# Fitting a minibinder to a DUF7659 family protein from Thiothrix

A phenylalanine on one of the target's strands offers an aromatic ring for a binder to lean against. Around it lie helices and loops bearing both greasy and charged side chains. The target is a DUF7659 family protein from Thiothrix, possibly one domain of it, and the binder was a 63-residue design with three helices.

Target sequence: MKSRTEYHESGITAILDKYGAFFAFSQGQYNRNAKTGVEYTSFGSGLLVPKPHAEAVAAELVENSTNAVKQDINENGITAIIKRELSNHEYGYTRDIADTLSVLEPYGVTAQQVQAIADSMDWSDY

Starting binder: MEAKEYLNKELLYLMKKVLGMSEEEAEEYFEEGFKEMKKILPTITLEEFRDLALIFLIYLAKQ

Folding the sequences together gives this model.
């Protein structure tokens, strides 16, 4: 079963390459990637985007995220996704659904739905 | 989270772990980041911005 982020990664890479955006965390990284004569704006967390393309990059990243969620649901179904995130976010150890709810915010799940599925699973090895 | 906050539990964890921020720093940084993003893309919702931030922090943590 693919991770949640695997549905996003190729689209992120394609969008950054299309518009000449890149991550840089040092002056050296910036100098290696920046094109002469191009002004960049920061999207935070080290992401640099050519200023004329800022709106397009933001819009395409939002659309990529929306499509990634839809693809995940279509391929796996919501029950399997909830089980995946409970396991990935240490429910068996913590017995707390808070992290799972956080990462599934765009999936429209409820706390009751997540808790019911958590209660149905075998956590006896934890 | 008892009230609507800019951050959720996983975002706060990742901002502290990946970016080295205190809770106060993370809240301010995220709020300012959302304000700046709305200037770029006025139609962006807070939910959409939280999800983008989450995905980017996970992506960066893998680098």
């Amino acid at each position: 079963m693919k991770s949640r982020t695997e549905y996003h990664e190729s689209g992120i890479t394609a969008i950054l390459d299309k518009y000449g955006a890149f991550f840089a965390f040092s002056q050296g990284q910036y100098n290696r990637n920046a094109k002469t004569g191009v002004e960049y704006t920061s999207f935070g967390s080290g992401l640099l985007v050519p200023k004329p393309h800022a709106e397009a990059v933001a819009a395409e990243l939002v659309e990529n995220s929306t499509n990634a969620v839809k693809q995940d649901i279509n391929e796996n179904g919501i029950t399997a996704i909830i089980k995946r995130e409970l396991s990935n976010h240490e429910y068996g150890y913590t017995r707390d659904i808070a992290d799972t709810l956080s990462v599934l915010e765009p999936y429209g799940v409820t706390a009751q739905q997540v808790q019911a599925i958590a209660d149905s699973m075998d956590w006896s090895d934890y | 989270m008892e009230a609507k906050e800019y951050l959720n539990k996983e975002l706060l964890y990742l901002m502290k772990k990946v970016l080295g921020m205190s809770e106060e720093e993370a809240e301010e940084y995220f709020e300012e980041g959302f304000k700046e993003m709305k200037k770029i893309l006025p139609t962006i919702t807070l939910e959409e911005f939280r999800d983008l931030a989450l995905i980017f922090l996970i992506y960066l943590a893998k680098q």

All structures and binding outcomes described here are computational predictions, and none was measured. In each round, a script swapped residues in the reference, meaning the best design up to that point.

## Round 1: Y29D

Binder Y29, in helix 2, hydrogen-bonded to the backbone of target S45. With aspartate in its place, the modelled interface improved greatly, and this design became the reference.

D29 kept that bond, while binder L19 reached target F25 and binder E36 met target T41 and F43. Helix 1 lost contacts with target D99, S102 and V103. The shorter side chain may have let the binder settle differently against the strand and neighboring loops.

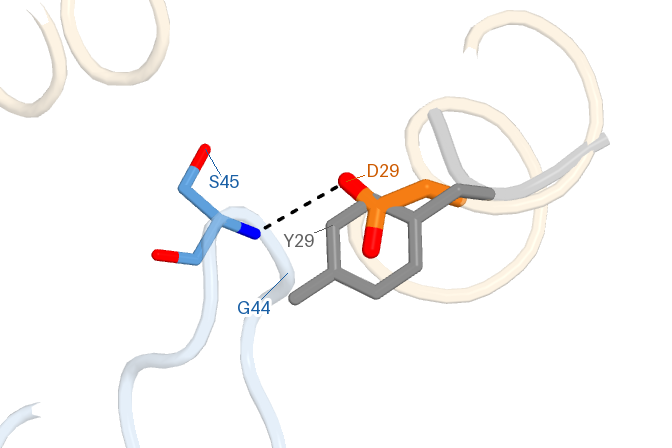
Y29D near target G44 and S45, with the old binder laid onto the new pose; close-ups show old side chains in gray, new ones in orange and target residues in blue. Each close-up shows one of several predicted models, with close polar atoms joined by dashes; the description keeps to bonds found in a majority of the models.

## Round 2: E36L, I44A, K62A

Binder E36 hydrogen-bonded to target T41 and rested on F43. The binder's loop residue I44 lay against target V62, and its K62, in helix 3, formed a salt bridge with target E9. The calculation strongly disfavored these swaps, and they were dropped.

The complex could not be placed reliably, leaving no new contacts to interpret. Removing polar bonding and hydrophobic bulk together may have been too much, but no single swap could be blamed.

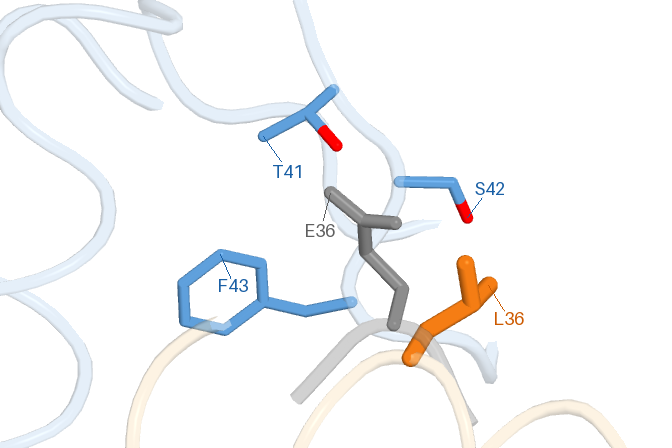
E36L beside target T41, S42 and F43.

## Round 3: E10R, L54F, K62S

Binder E10, in helix 1, grazed target H89, binder L54, in helix 3, grazed target R4, and binder K62 paired with target E9. The combination was predicted to be neutral, so the reference stood.

R10 hydrogen-bonded to target H89 and lay against D99, F54 reached target V103, and S62 gave up the salt bridge. Gains and losses may have cancelled.

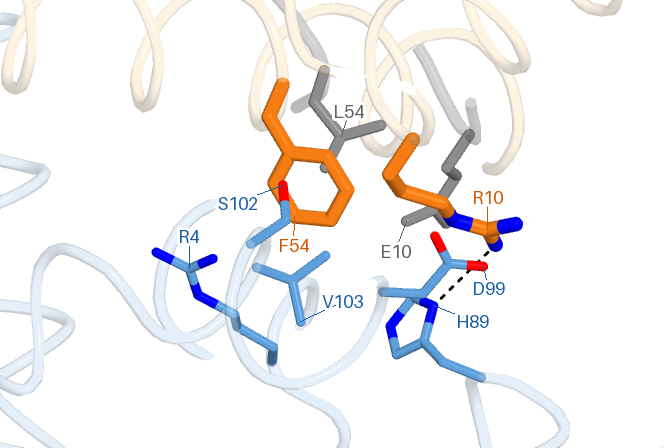
E10R and L54F among target R4, H89, D99 and V103.

## Round 4: M37T, I40F, I58T

In helix 2, binder M37 and I40 both touched target F43, with I40 also against target A54 and E55. Binder I58, in helix 3, met target T5. Predicted binding was essentially unchanged, and the swaps were not kept.

Both threonines retained their partners, while F40 shifted to target T41, K51 and A54. Binder D51 also lost its salt bridge to target R4 without an evident net cost.

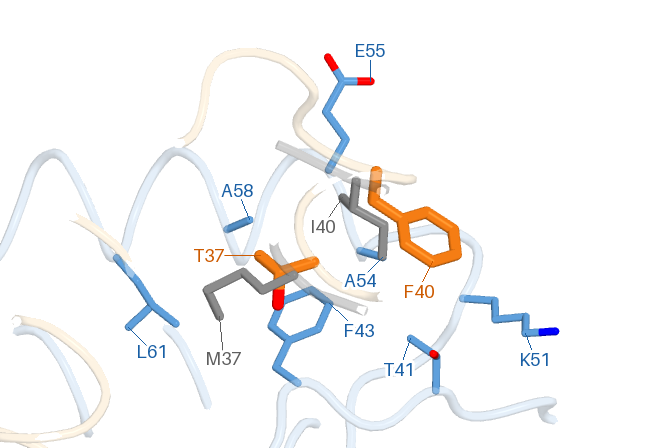
I40F and M37T near target T41, F43, K51 and A54.

## Round 5: F56L

Binder F56, in helix 3, sat among target I12, F23, S45, L47 and L61. Leucine was neither favored nor disfavored by the calculation, and phenylalanine stayed.

L56 touched only target I12 and F23. A smaller hydrophobic residue apparently sufficed here, perhaps helped by new helix 2 contacts.

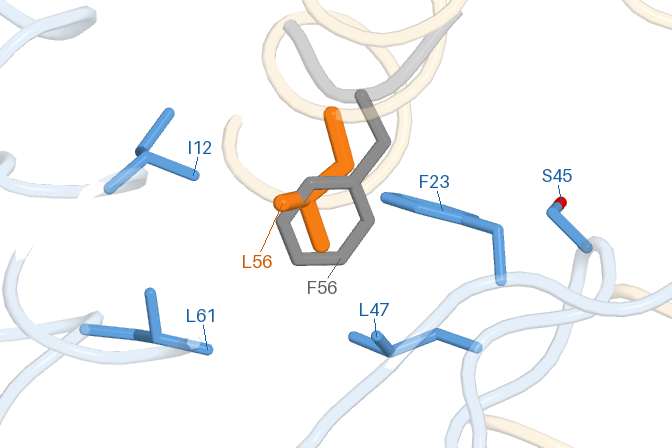
F56L among target I12, F23, S45, L47 and L61.

## Round 6: E47G, R50Y, D51S

Early in helix 3, binder E47 and R50 brushed target E105 and S102 respectively, and binder D51 formed a salt bridge with target R4. These swaps were predicted to weaken binding severely and were discarded.

Y50 settled against target S102, G47 remained marginal, and S51 lost the salt bridge. That bridge had also vanished in round 4, so its loss seems an incomplete explanation. Glycine may additionally have loosened the helix.

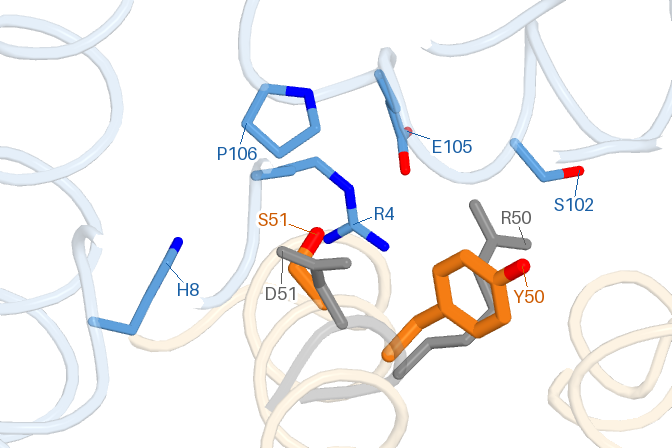
D51S and R50Y near target R4, S102, E105 and P106.

## Round 7: I40V, L54Y, L60I

Binder I40 rested on target F43, A54 and E55, and binder L54 only skimmed target R4. Binder L60, late in helix 3, lay against target F23 and F25. The trio was predicted to be beneficial and entered the reference.

V40 and I60 kept the same partners, while Y54 reached target V103. The ring may have bridged a gap, although F54 had made that contact in a neutral round. Better fit from valine or isoleucine was equally possible.

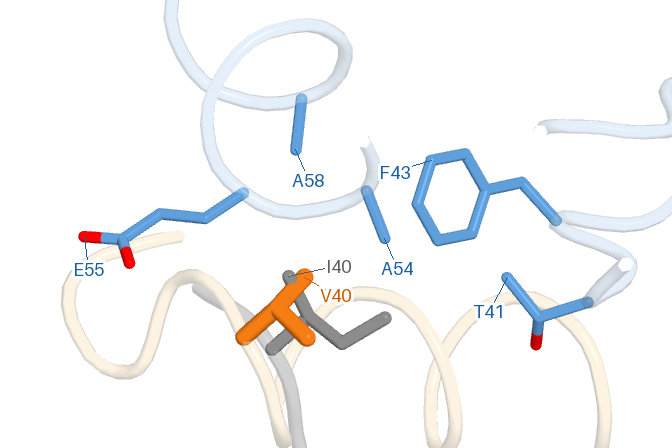
I40V beside target F43, A54 and E55.

## Round 8: E47K

Binder E47 now sat against target E105, bringing like charges together. Reversing the charge left the modelled interface about as good as before, and the reference held.

K47 touched target E105 but formed no salt bridge, suggesting that the repulsion had cost little.

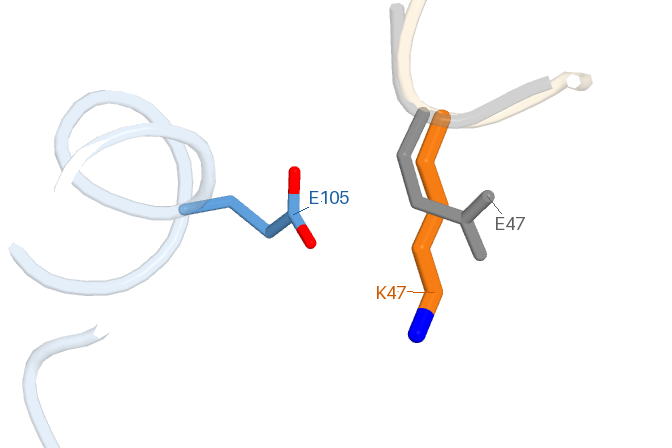
E47K next to target E105.

## Round 9: L19H, V40I, K62S

Binder L19, in helix 1, contacted target F25 and S45. Binder V40 lay on target F43, A54 and E55, and binder K62 paired with target E9. The modelled interface deteriorated, so the swaps were rejected.

H19 kept only target F25, I40 matched the valine's contacts, and S62 lost the salt bridge. Since K62S had appeared in a neutral round, polar histidine in a greasy spot was a plausible cause, though undoing I40V may also have mattered.

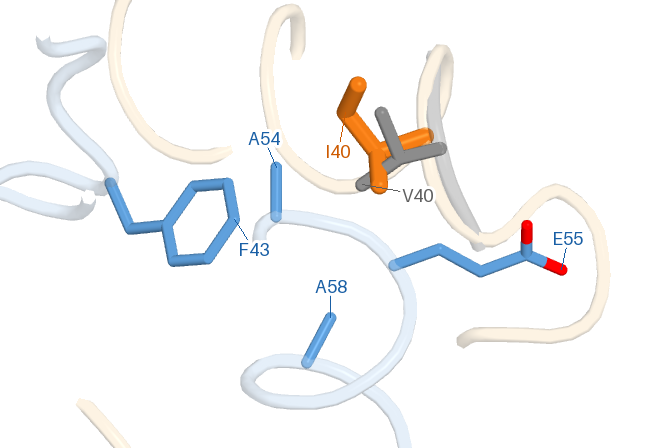
V40I beside target F43, A54 and E55.

## Round 10: L41F, L52A, F56L

Binder L41, in a loop, covered target A58, A59 and V62. In helix 3, binder L52 met target L61, and binder F56 met target F23, S45, L47 and L61. The set was predicted to be deleterious and was set aside.

F41 kept its partners, but A52 had no lasting contact and L56 touched only target I12. F56L alone had been tolerated on an earlier reference, so shrinking both neighbors may have left target L61 too bare.

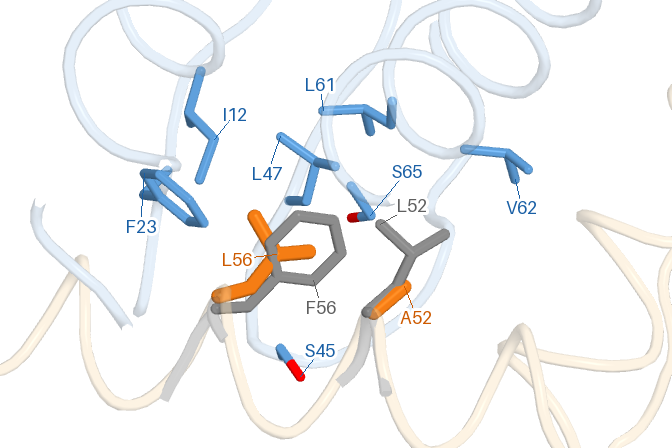
F56L and L52A near target I12, F23, L47 and L61.

## Round 11: L57G

Binder L57, in helix 3, made only glancing contact with target S45. Glycine was predicted to be neutral and was not adopted.

G57 had no steady partner on the target, so the leucine probably contributed little to the interface.

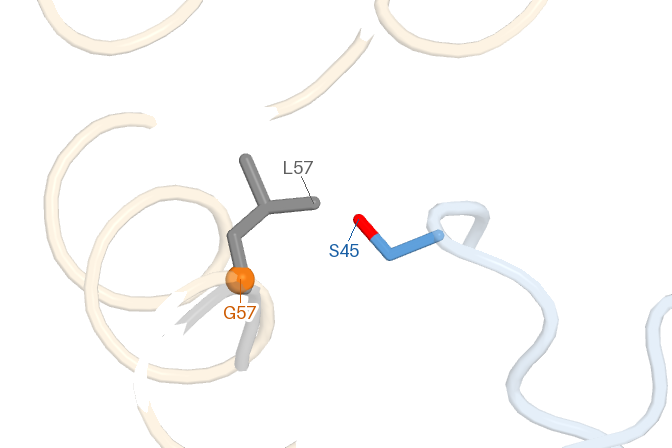
L57G near target S45.

## Round 12: I44W, R50K, I60R

Binder I44 touched target V62, binder R50 formed a salt bridge with target E105, and binder I60 lay against target F23 and F25. The calculation disfavored the swaps, leaving the reference in place.

W44 and R60 kept their partners, while K50 lost the bridge and merely brushed target S102. Placing a charge against the phenylalanines may have been costly, but the other swaps could have contributed.

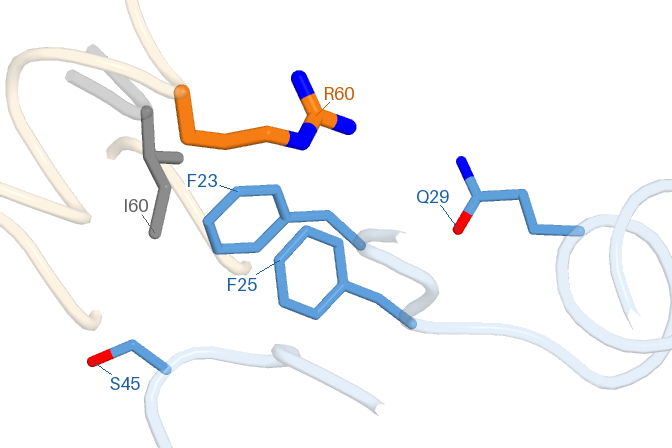
I60R beside target F23, F25 and S45.

## Round 13: Y54W, Y59W, I60L

Along helix 3, binder Y54 touched target V103 and binder I60 touched target F23 and F25. Binder Y59 rested on target E9, I12 and F23 and hydrogen-bonded to T13. Predicted binding hardly moved, and none of the swaps was retained.

W54 added target R4 and T5, W59 lost target I12 and T13, and L60 kept its partners. Extra coverage at one position may have offset losses at another.

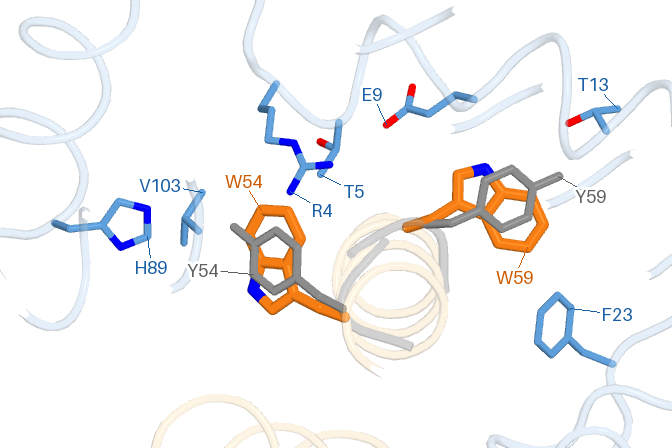
Y59W and Y54W among target R4, T5, E9, F23 and V103.

## Round 14: I44F, L52M, Y59R

Binder I44 and L52 met target V62 and L61 respectively, while binder Y59 spanned target E9, I12, T13 and F23. The outcome was computed to be neutral, and the reference stayed.

F44 and M52 preserved the hydrophobic contacts. R59 touched target I12 and hydrogen-bonded to T13 and the E9 backbone, so its long stem and polar tip apparently stood in for tyrosine.

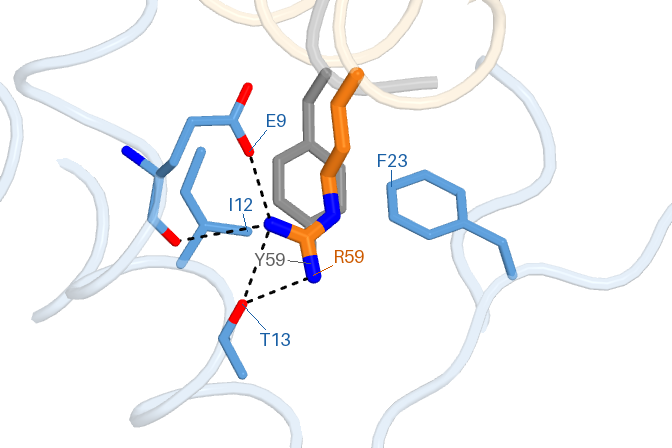
Y59R among target E9, I12, T13 and F23.

## Round 15: K9N, V40N, A53H

Binder K9, in helix 1, and A53, in helix 3, just reached target D99 and S45 respectively. Binder V40 lay on target F43, A54 and E55. The calculation showed no preference, so the swaps were not carried forward.

N9 lost contact and N40 kept the valine's partners. H53 touched target G44 and hydrogen-bonded to S45 and the F43 backbone, possibly compensating for the more polar position 40.

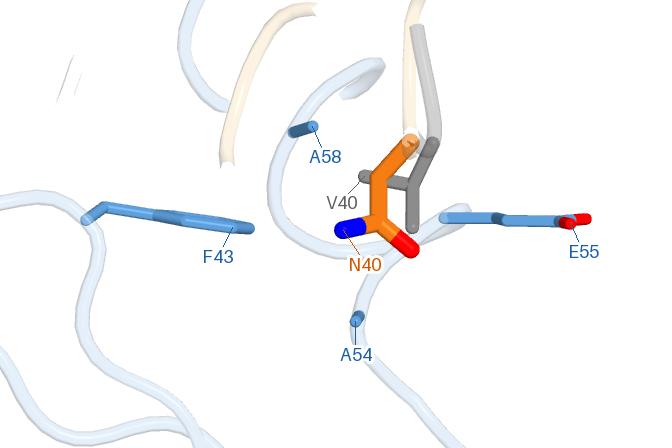
V40N beside target F43, A54 and E55.

## Round 16: K9D

Binder K9 lay at the fringe of target D99. Aspartate was predicted to leave binding much the same, and lysine remained.

D9 made no steady contact and was probably too distant for its charge to matter.

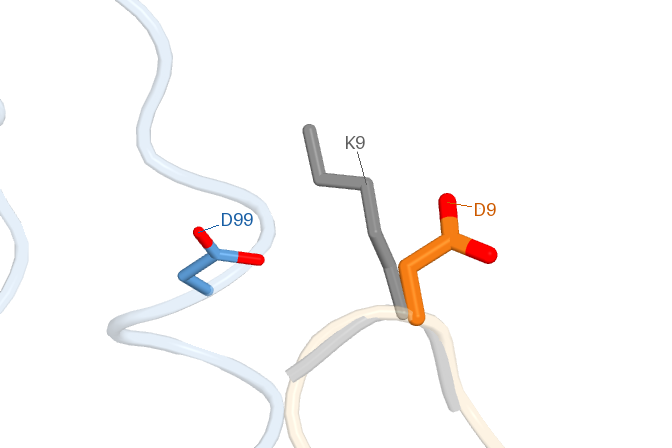
K9D near target D99.

## Round 17: E36N

Binder E36 hydrogen-bonded to target T41. With asparagine, the modelled interface neither improved nor deteriorated, and glutamate was kept.

N36 bonded to the backbone of target S42 instead, suggesting that either polar link to the strand would serve.

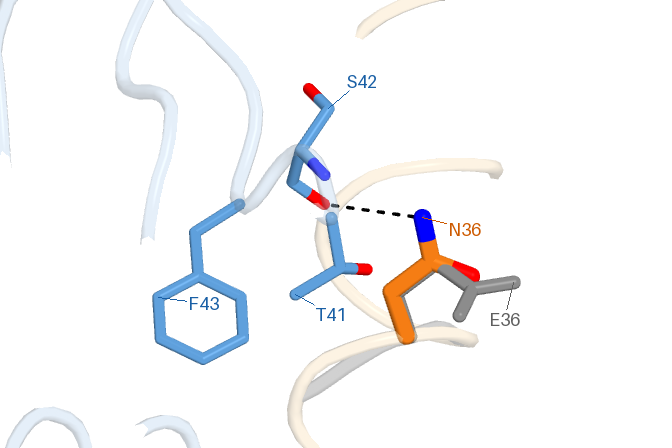
E36N beside target T41, S42 and F43.

## Round 18: I55M

Binder I55, in helix 3, rested on target T5 and H8. Methionine was predicted to be neutral and did not displace it.

M55 kept both partners and added target R4, but the longer reach seemed to bring no net gain.

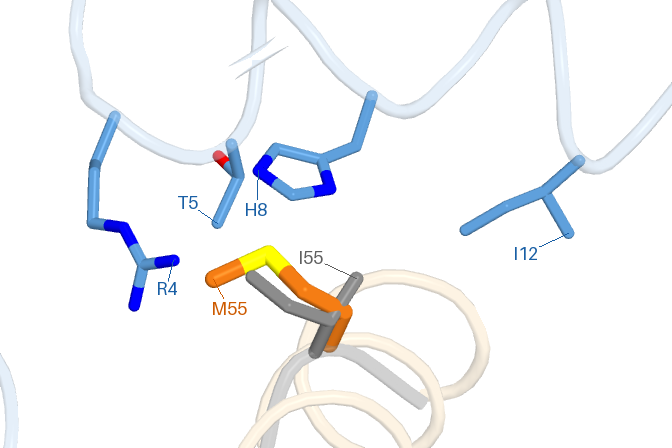
I55M among target R4, T5 and H8.

## Round 19: E10Y, E27K, E48Q

Binder E10 sat near the like charge of target D99. Binder E27, in helix 2, had no steady partner, and binder E48, in helix 3, skimmed target V62. Predicted binding stayed level, and the reference was unchanged.

Y10 hydrogen-bonded to target H89 and lay against H89, D99 and V103, while K27 and Q48 remained peripheral. The contacts did not explain why nothing was gained.

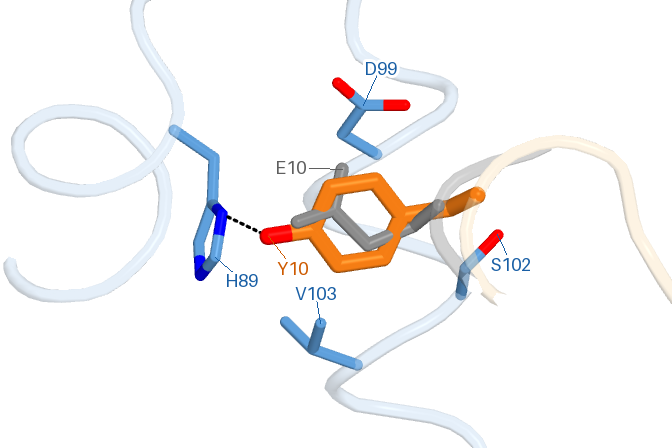
E10Y among target H89, D99 and V103.

## What this target wants from a binder

The best design came from round 7 and carried Y29D, I40V, L54Y and L60I. The calculation favored it strongly over the start and modelled its interface with confidence.

Final binder: MEAKEYLNKELLYLMKKVLGMSEEEAEEDFEEGFKEMKKVLPTITLEEFRDLAYIFLIYIAKQ

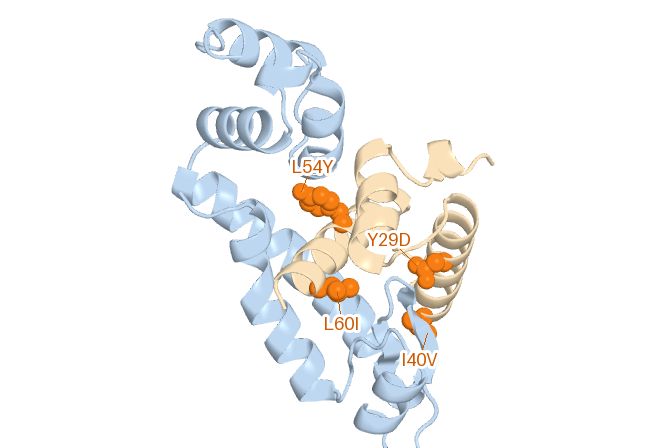
The final complex, with the target in pale blue, the binder in pale orange and side chains that differ from the start as orange spheres.

The predictions favored aspartate over tyrosine at binder position 29, beside target G44 and S45, the only gain traced to a single swap. They also favored V40, Y54 and I60 as a group.

Much of the modelled interface was hydrophobic. The favored designs placed binder L19 and I60 against target F25, binder M37 and V40 against target F43, and binder L41 and I44 against target V62. Binder L52 and F56 covered target L61, where methionine at 52 or leucine at 56 was tolerated. Around these patches, the predictions were compatible with a hydrogen-bonding side chain at binder 36, tyrosine, tryptophan or arginine at 59, and salt bridges from binder D51 and K62 to target R4 and E9.

The calculations argued against shrinking binder 52 and 56 together, putting histidine at 19 or arginine at 60, and stripping the side chains at 36, 44 and 62 or the charges at 47, 50 and 51 all at once. Each warning came from combined swaps, so the individual causes remained uncertain. Changing charge at binder 9, 10 or 47 brought no predicted gain.